Researcher: This site on the DUF4232 domain-containing protein from Kutzneria mixes acidic side chains and exposed backbone with aromatic rings and prolines. An antibody Fv must cover the greasy parts without stranding the polar ones.
The target: MYGRTMVLAAACALIAACGTGGTSAAPATTAATTPTTVIATATMSGNPPATGATTACATASLRVTLGQGEGAAGHYYVPIVFTNTGRACTITGYPGVSYYAGADQHQVGDPAAREPDTVRTLVLGTGESAYAALNQVNVDNFDPAVCQPVAATGLRVYPPNNTGSVLLPEPNARGCARSMVGQQQLTVRAVAEGSGPN
The starting Fv: VH: EVQLQQSGPELVKPGASVKISCKASGYSSTYGERNWVKQSHGKSLEWIGDIYFTSGSTSYNQKFKARATLTVDKSSSTAYMELRSLTSEDSAVYYCVKIMGAFFGEDRTAVWGTGTTVTVSS VL: DIVMTQSPASLAVSLGQRATISCRASKSLGYLFPDELHWYQQKPGQPPKLLIYLVSKLASGVPVRFSGSGSGTDFTLNIHPVEEEDVATYYCQHEFKGRLTFGSGTKLEIK

Modeller: Every structure and outcome here is predicted, and no binding has been measured. Numbering is sequential along each chain. H: and L: mark the binder's heavy and light chains, and target residues have no prefix.

Researcher: What would you anticipate for binding from H:Glu106Trp?

Modeller: A predicted decline. In CDR-H3, the glutamate only grazes Gly182 and Gln183. Tryptophan lies against Phe142 and Gln183, but H:Phe103 loses Asn141 and L:Phe33 loses Ala133, so the bulk may unsettle other contacts.

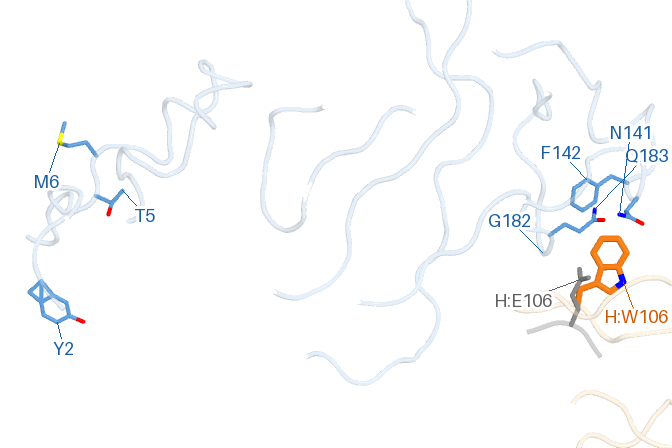
H:Glu106Trp near Phe142 and Gln183, with the old side chain gray, the new one orange and target residues blue. Throughout, dashed lines are the polar contacts of just the one model drawn; the text follows the consensus of the predictions, so the two can differ.

Researcher: Is H:Thr109Ser good or bad for binding?

Modeller: Neither, by prediction. This CDR-H3 position makes no lasting target contact with or without the methyl group.

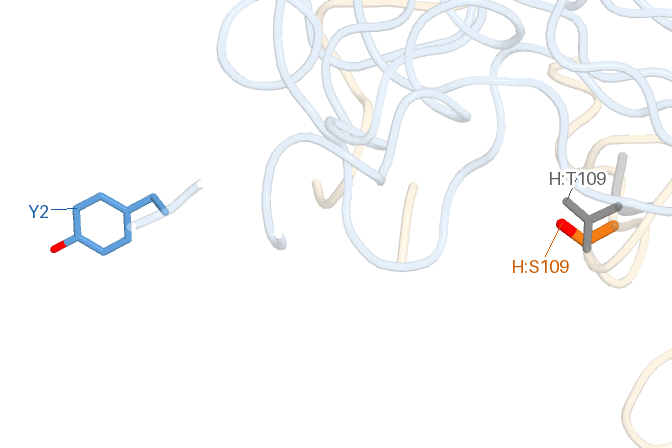
H:Thr109Ser, with the target's Tyr2.

Researcher: How does a variant with H:Tyr31Arg, H:Phe104Val and H:Arg108Leu compare with the current lead in affinity?

Modeller: It is predicted to fall far short. In the lead, H:Tyr31 of CDR-H1 covers Asn141 through Pro144, H:Phe104 rests on Glu115 and Pro116, and H:Arg108 brushes Ala73. The variant cannot be placed reliably, and no mutation can be singled out.

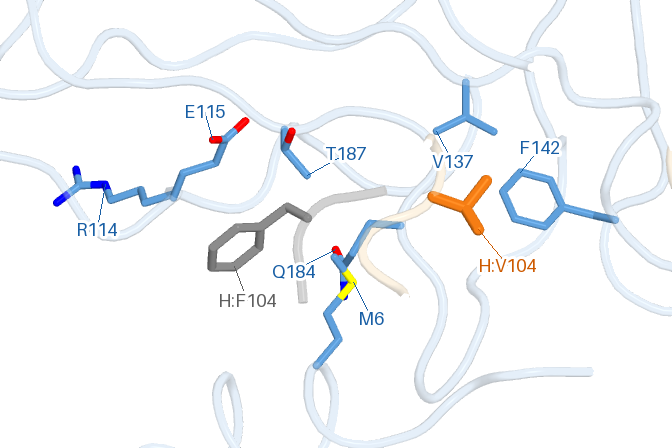
H:Phe104Val overlaid on the earlier pose, near Glu115, Val137 and Phe142.

Researcher: Does L:Tyr31Gly reduce binding?

Modeller: No, predicted binding holds. This CDR-L1 residue hydrogen-bonds to the Gln68 backbone and, through its own backbone, to Glu70, while touching Glu70 and Pro197. Glycine merely skims Pro197. The contacts don't explain why that costs so little.

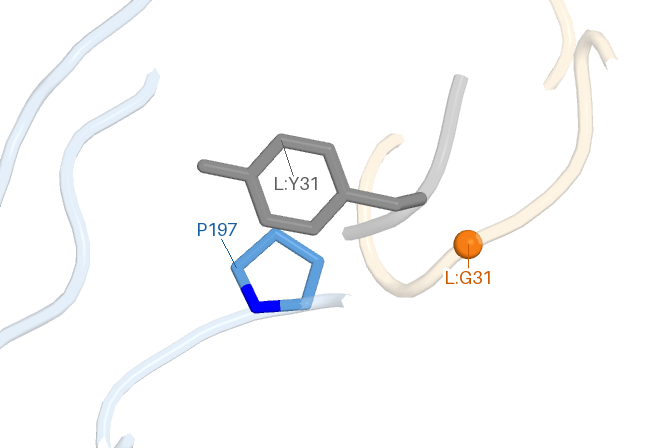
L:Tyr31Gly near Pro197, with the old binder overlaid on the new pose.

Researcher: Does H:Phe104Thr weaken binding?

Modeller: No, it looks unaffected in the prediction. Threonine trades Glu115 and Pro116 for Phe142. The hydrogen bonds from H:Tyr52 to Asn138 and from L:Tyr31 to Gln68 also go, yet the ring appears dispensable.

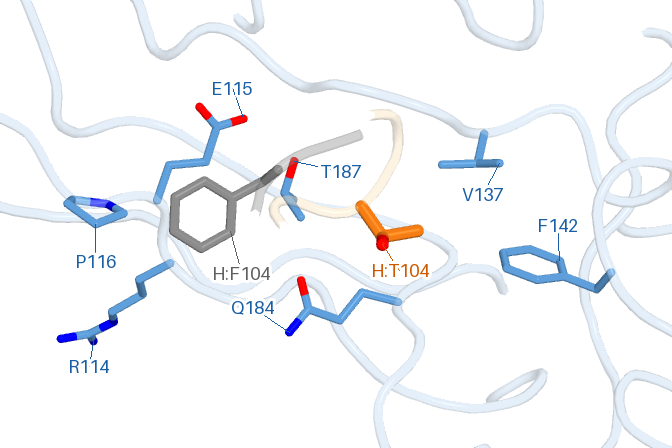
H:Phe104Thr among Glu115, Pro116 and Phe142.

Researcher: Which binds more tightly, the L:Leu32Ile variant or the current lead?

Modeller: Neither; they are predicted to be about equivalent. Leucine in CDR-L1 meets Glu70, Tyr77, Val78, Pro79 and Pro197. Isoleucine keeps only Tyr77 and Pro197, which may be enough for a similarly hydrophobic side chain.

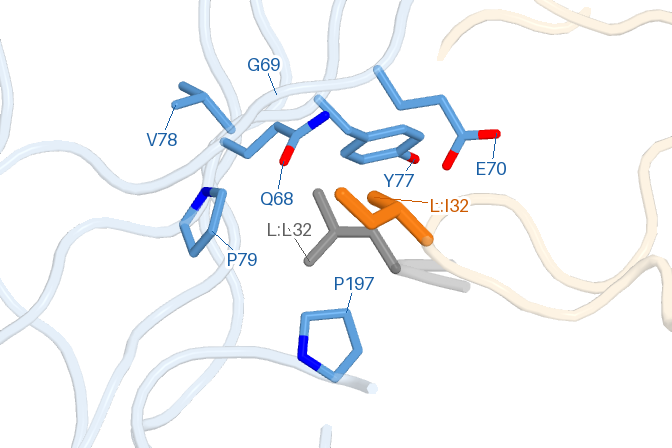
L:Leu32Ile beside Tyr77, Pro79 and Pro197.

Researcher: What would you expect from H:Tyr31Ser, H:Phe104Arg and H:Thr109Ile together?

Modeller: A steep predicted decline, with no dependable pose. Both aromatic side chains leave the interface again, while H:Thr109 has no stable contact to lose. Since position 104 tolerates threonine, I suspect the loss of H:Tyr31, but that is not isolated.

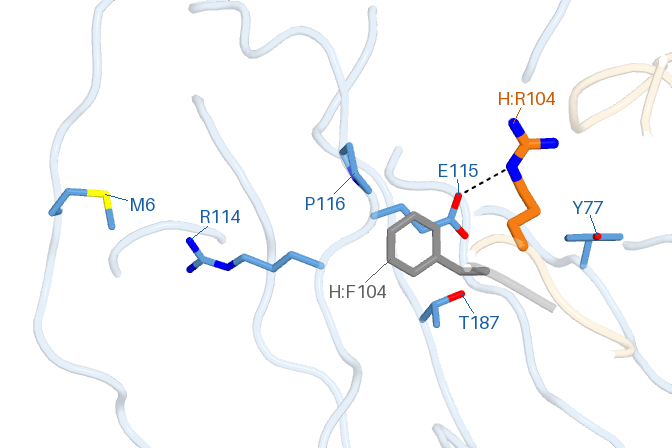
H:Phe104Arg, with Arg114, Glu115 and Pro116.

Researcher: Good or bad for binding: L:Lys97Gly?

Modeller: Good, as modelled. Like lysine, glycine at this CDR-L3 position forms a backbone-to-backbone hydrogen bond with Gly71, and now L:Gly98 does too, although L:Phe33 loses Ala133. Glycine's flexibility probably lets the loop fit the target strand more closely. This variant becomes the current lead.

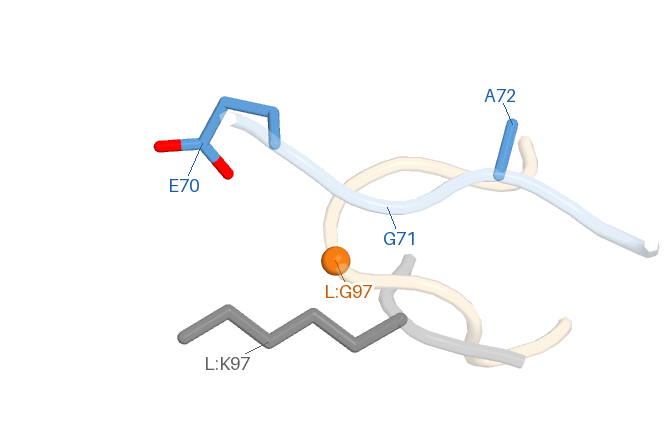
L:Lys97Gly beside Glu70, Gly71 and Ala72.

Researcher: How does H:Phe104Glu compare with that lead in affinity?

Modeller: It falls short in the prediction. Phenylalanine here contacts Glu115, Pro116 and Thr187, whereas glutamate just reaches Gln183. Neutral threonine is tolerated in the earlier lead, so the likelier problem is a negative charge near Glu115.

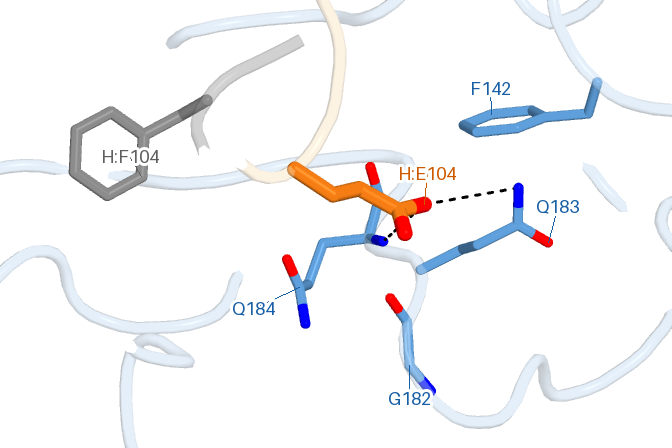
H:Phe104Glu near Phe142 and Gln183, with the old binder overlaid on the new pose.

Researcher: Do H:Tyr31Phe, H:Ser55Ala and L:Leu32Gln together reduce binding?

Modeller: Yes, sharply in the prediction, and the Fv docks differently. H:Phe31 moves from the Asn141 to Pro144 stretch to Glu70. H:Ala55, in CDR-H2, lacks serine's hydrogen bond to Asp140 and ends up by Tyr77 and Arg189. L:Gln32 leaves the Tyr77 patch for slight contact around Asp140. Two hydroxyls and a hydrophobic side chain vanish together, so their shares are unknown.

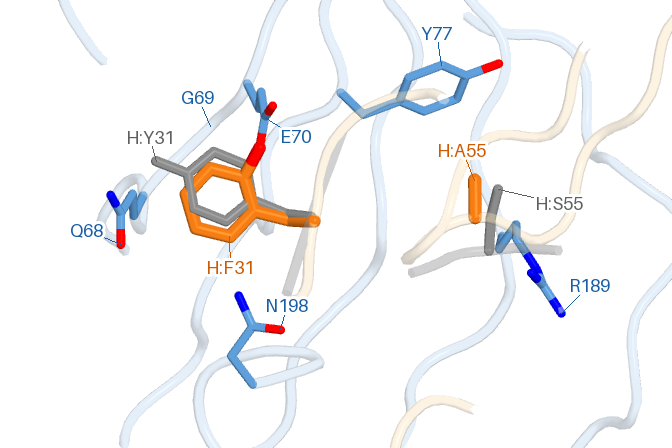
H:Tyr31Phe and H:Ser55Ala near Glu70, Tyr77 and Arg189, with the old binder overlaid on the new pose.

Researcher: Does combining L:Leu32Asp, L:Glu95Ile and L:Gly97Tyr weaken binding?

Modeller: Yes, the predicted loss is large. L:Asp32 keeps Pro197 and bonds through its backbone to Arg189, but abandons Tyr77, Val78 and Pro79. L:Ile95 touches Ala72 and Ala73 without glutamate's hydrogen bond to the Ala73 backbone. L:Tyr97 keeps the Gly71 bond and leans on Glu70, which L:Tyr31 loses. Any of these could contribute.

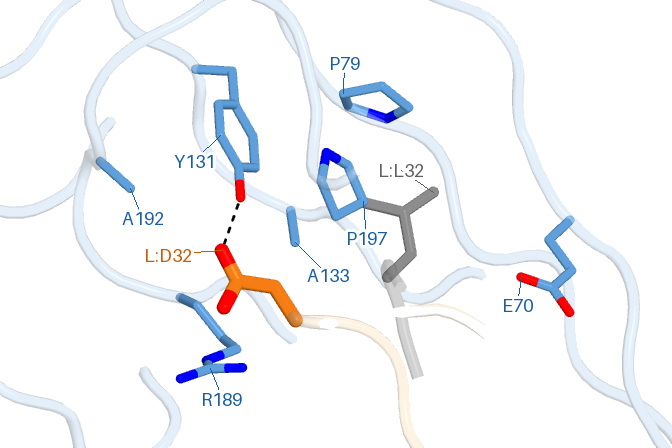
L:Leu32Asp near Pro79, Arg189 and Pro197.

Researcher: Which binds more tightly, H:Gly105Val or the current lead?

Modeller: Neither stands out in the prediction. This CDR-H3 glycine has no persistent contact, and valine only brushes Gln184, apparently too little to matter.

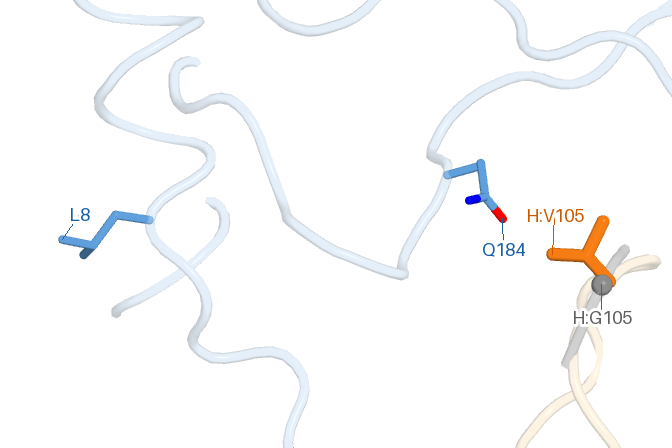
H:Gly105Val, with Leu8 and Gln184.

Researcher: What would you anticipate from H:Phe103Gly, H:Gly105Tyr and L:Glu95Asp together?

Modeller: A predicted improvement. H:Tyr105 fits against Pro116, Gln184 and Thr187 and hydrogen-bonds to the Arg114 backbone, where glycine offers nothing. Losing H:Phe103 gives up Asn141 and most contact with Val137, while H:Ala102 gains Gly74. L:Asp95 keeps the Ala73 bond and adds Ala72. Tyrosine's reach is a plausible cause, though it is not isolated. All three mutations join the current lead.

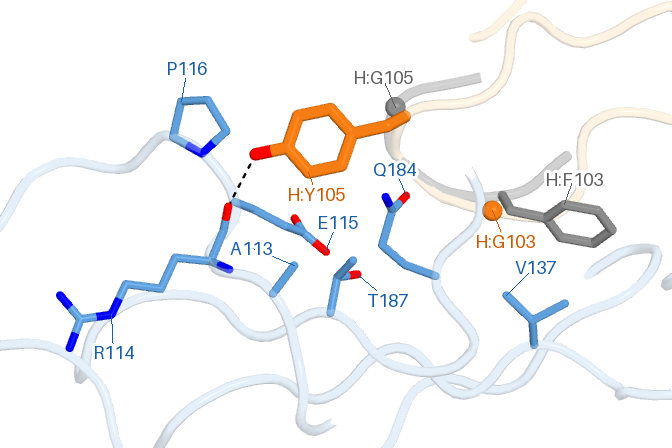
H:Gly105Tyr and H:Phe103Gly, with Arg114, Pro116, Val137 and Thr187.

Researcher: Is the combination of H:Arg108Ser, L:Tyr31His and L:Gly98Gln good or bad for binding?

Modeller: Very bad, by prediction. H:Ser108 loses a faint touch on Ala73, and L:His31 swaps Gln68 and Glu70 for Pro197. L:Gln98 contacts Gly71 and Ala72 but lacks glycine's backbone bond to Gly71. The bonds from L:Gly97 to Glu70 and from L:Glu36 to His75 also disappear. Disturbed backbone pairing may be responsible, but the mutations cannot be separated.

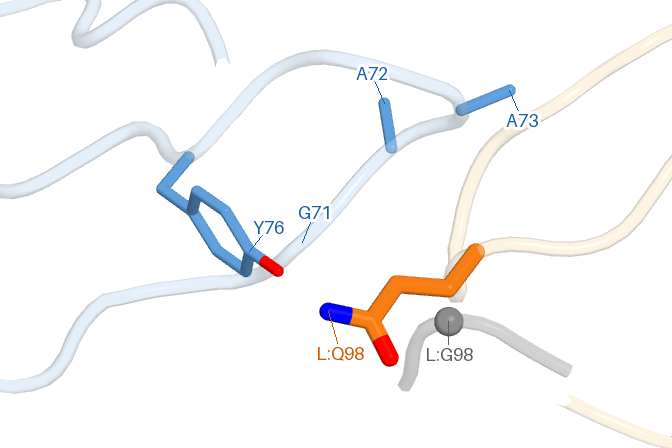
L:Gly98Gln beside Gly71, Ala72 and Ala73.

Researcher: How does H:Gly32Asp compare with the current lead in affinity?

Modeller: Its predicted affinity is far lower. This CDR-H1 glycine forms a backbone-to-backbone hydrogen bond with Asp140. Aspartate loses the bond and hardly meets that residue, and H:Tyr31 slips off Asn141 and Phe142. Crowding and repulsion between the carboxylates are both plausible.

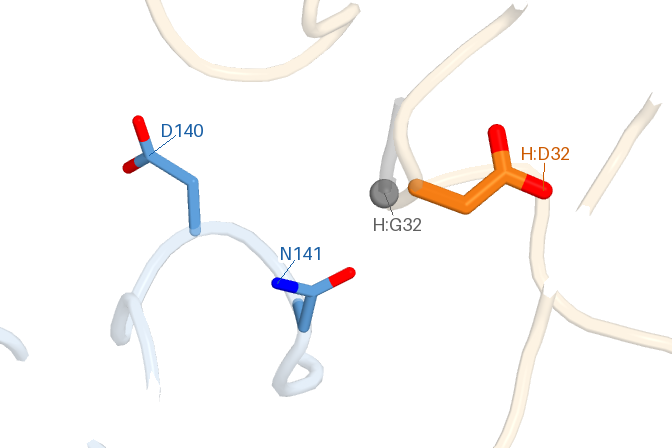
H:Gly32Asp beside Asp140 and Asn141.

Researcher: Does L:Glu36Met reduce binding?

Modeller: No, modelled binding holds, though the pose shifts. Methionine keeps this CDR-L1 position against Ala72 and Tyr77 but loses glutamate's hydrogen bonds to His75 and Tyr77. H:Phe104 leaves Glu115 and Pro116, while H:Tyr105 picks up Glu115 and the H:Gly103 backbone bonds to His75, which may compensate.

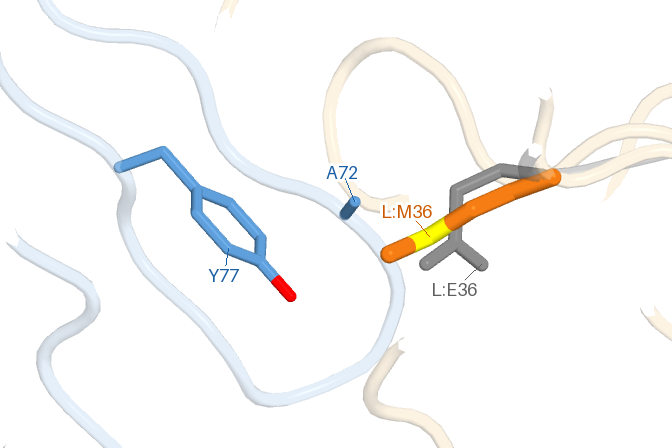
L:Glu36Met near Ala72 and Tyr77, with the old binder overlaid on the new pose.

Researcher: Does L:Asp95Phe weaken binding?

Modeller: Yes, greatly, according to the prediction. The ring still touches Ala72 and Ala73 but cannot make the hydrogen bond to the Ala73 backbone. H:Ala102 gains a bond to His75 yet loses Gly74, H:Tyr105 loses Thr187, and L:Glu36 loses Ala72. The spot seems to suit a polar group better than a bulky ring.

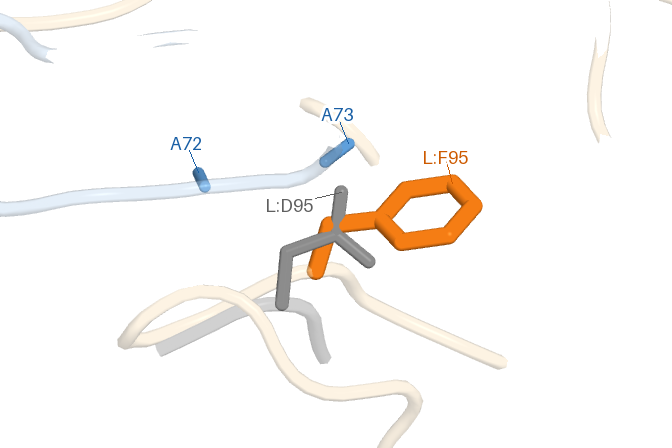
L:Asp95Phe beside Ala72 and Ala73.

Researcher: Which design comes out best overall?

Modeller: The one carrying L:Lys97Gly, H:Phe103Gly, H:Gly105Tyr and L:Glu95Asp. It is predicted to bind far better than the starting Fv, with a confidently modelled interface.
Its sequence: VH: EVQLQQSGPELVKPGASVKISCKASGYSSTYGERNWVKQSHGKSLEWIGDIYFTSGSTSYNQKFKARATLTVDKSSSTAYMELRSLTSEDSAVYYCVKIMGAGFYEDRTAVWGTGTTVTVSS VL: DIVMTQSPASLAVSLGQRATISCRASKSLGYLFPDELHWYQQKPGQPPKLLIYLVSKLASGVPVRFSGSGSGTDFTLNIHPVEEEDVATYYCQHDFGGRLTFGSGTKLEIK

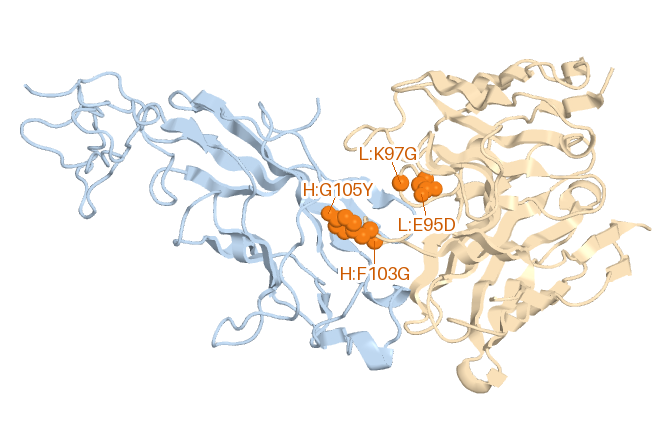
The final complex, with the target pale blue, the binder pale orange and the side chains that differ from the start as orange spheres.

Researcher: What does this target want from a binder?

Modeller: The predictions favor close backbone contact, with glycine at H:32 against Asp140 and at L:97 and L:98 against Gly71. They also favor an acidic hydrogen-bond partner at L:95 for the Ala73 backbone.

The best design has further features whose individual worth is less certain. H:Tyr31 covers Asn141 through Pro144, H:Tyr52 bonds to Asn138, and the H:Thr54 and H:Ser55 hydroxyls bond to Asp140. H:Tyr105, introduced alongside H:Gly103, reaches Pro116 and the Arg114 backbone, and an aliphatic residue at L:32 meets Tyr77 and Pro197. L:31, L:36 and H:109 each tolerate the single substitution tried.

The predictions disfavor acids at H:32 and H:104, which face acidic target residues, and bulky rings at L:95 and H:106.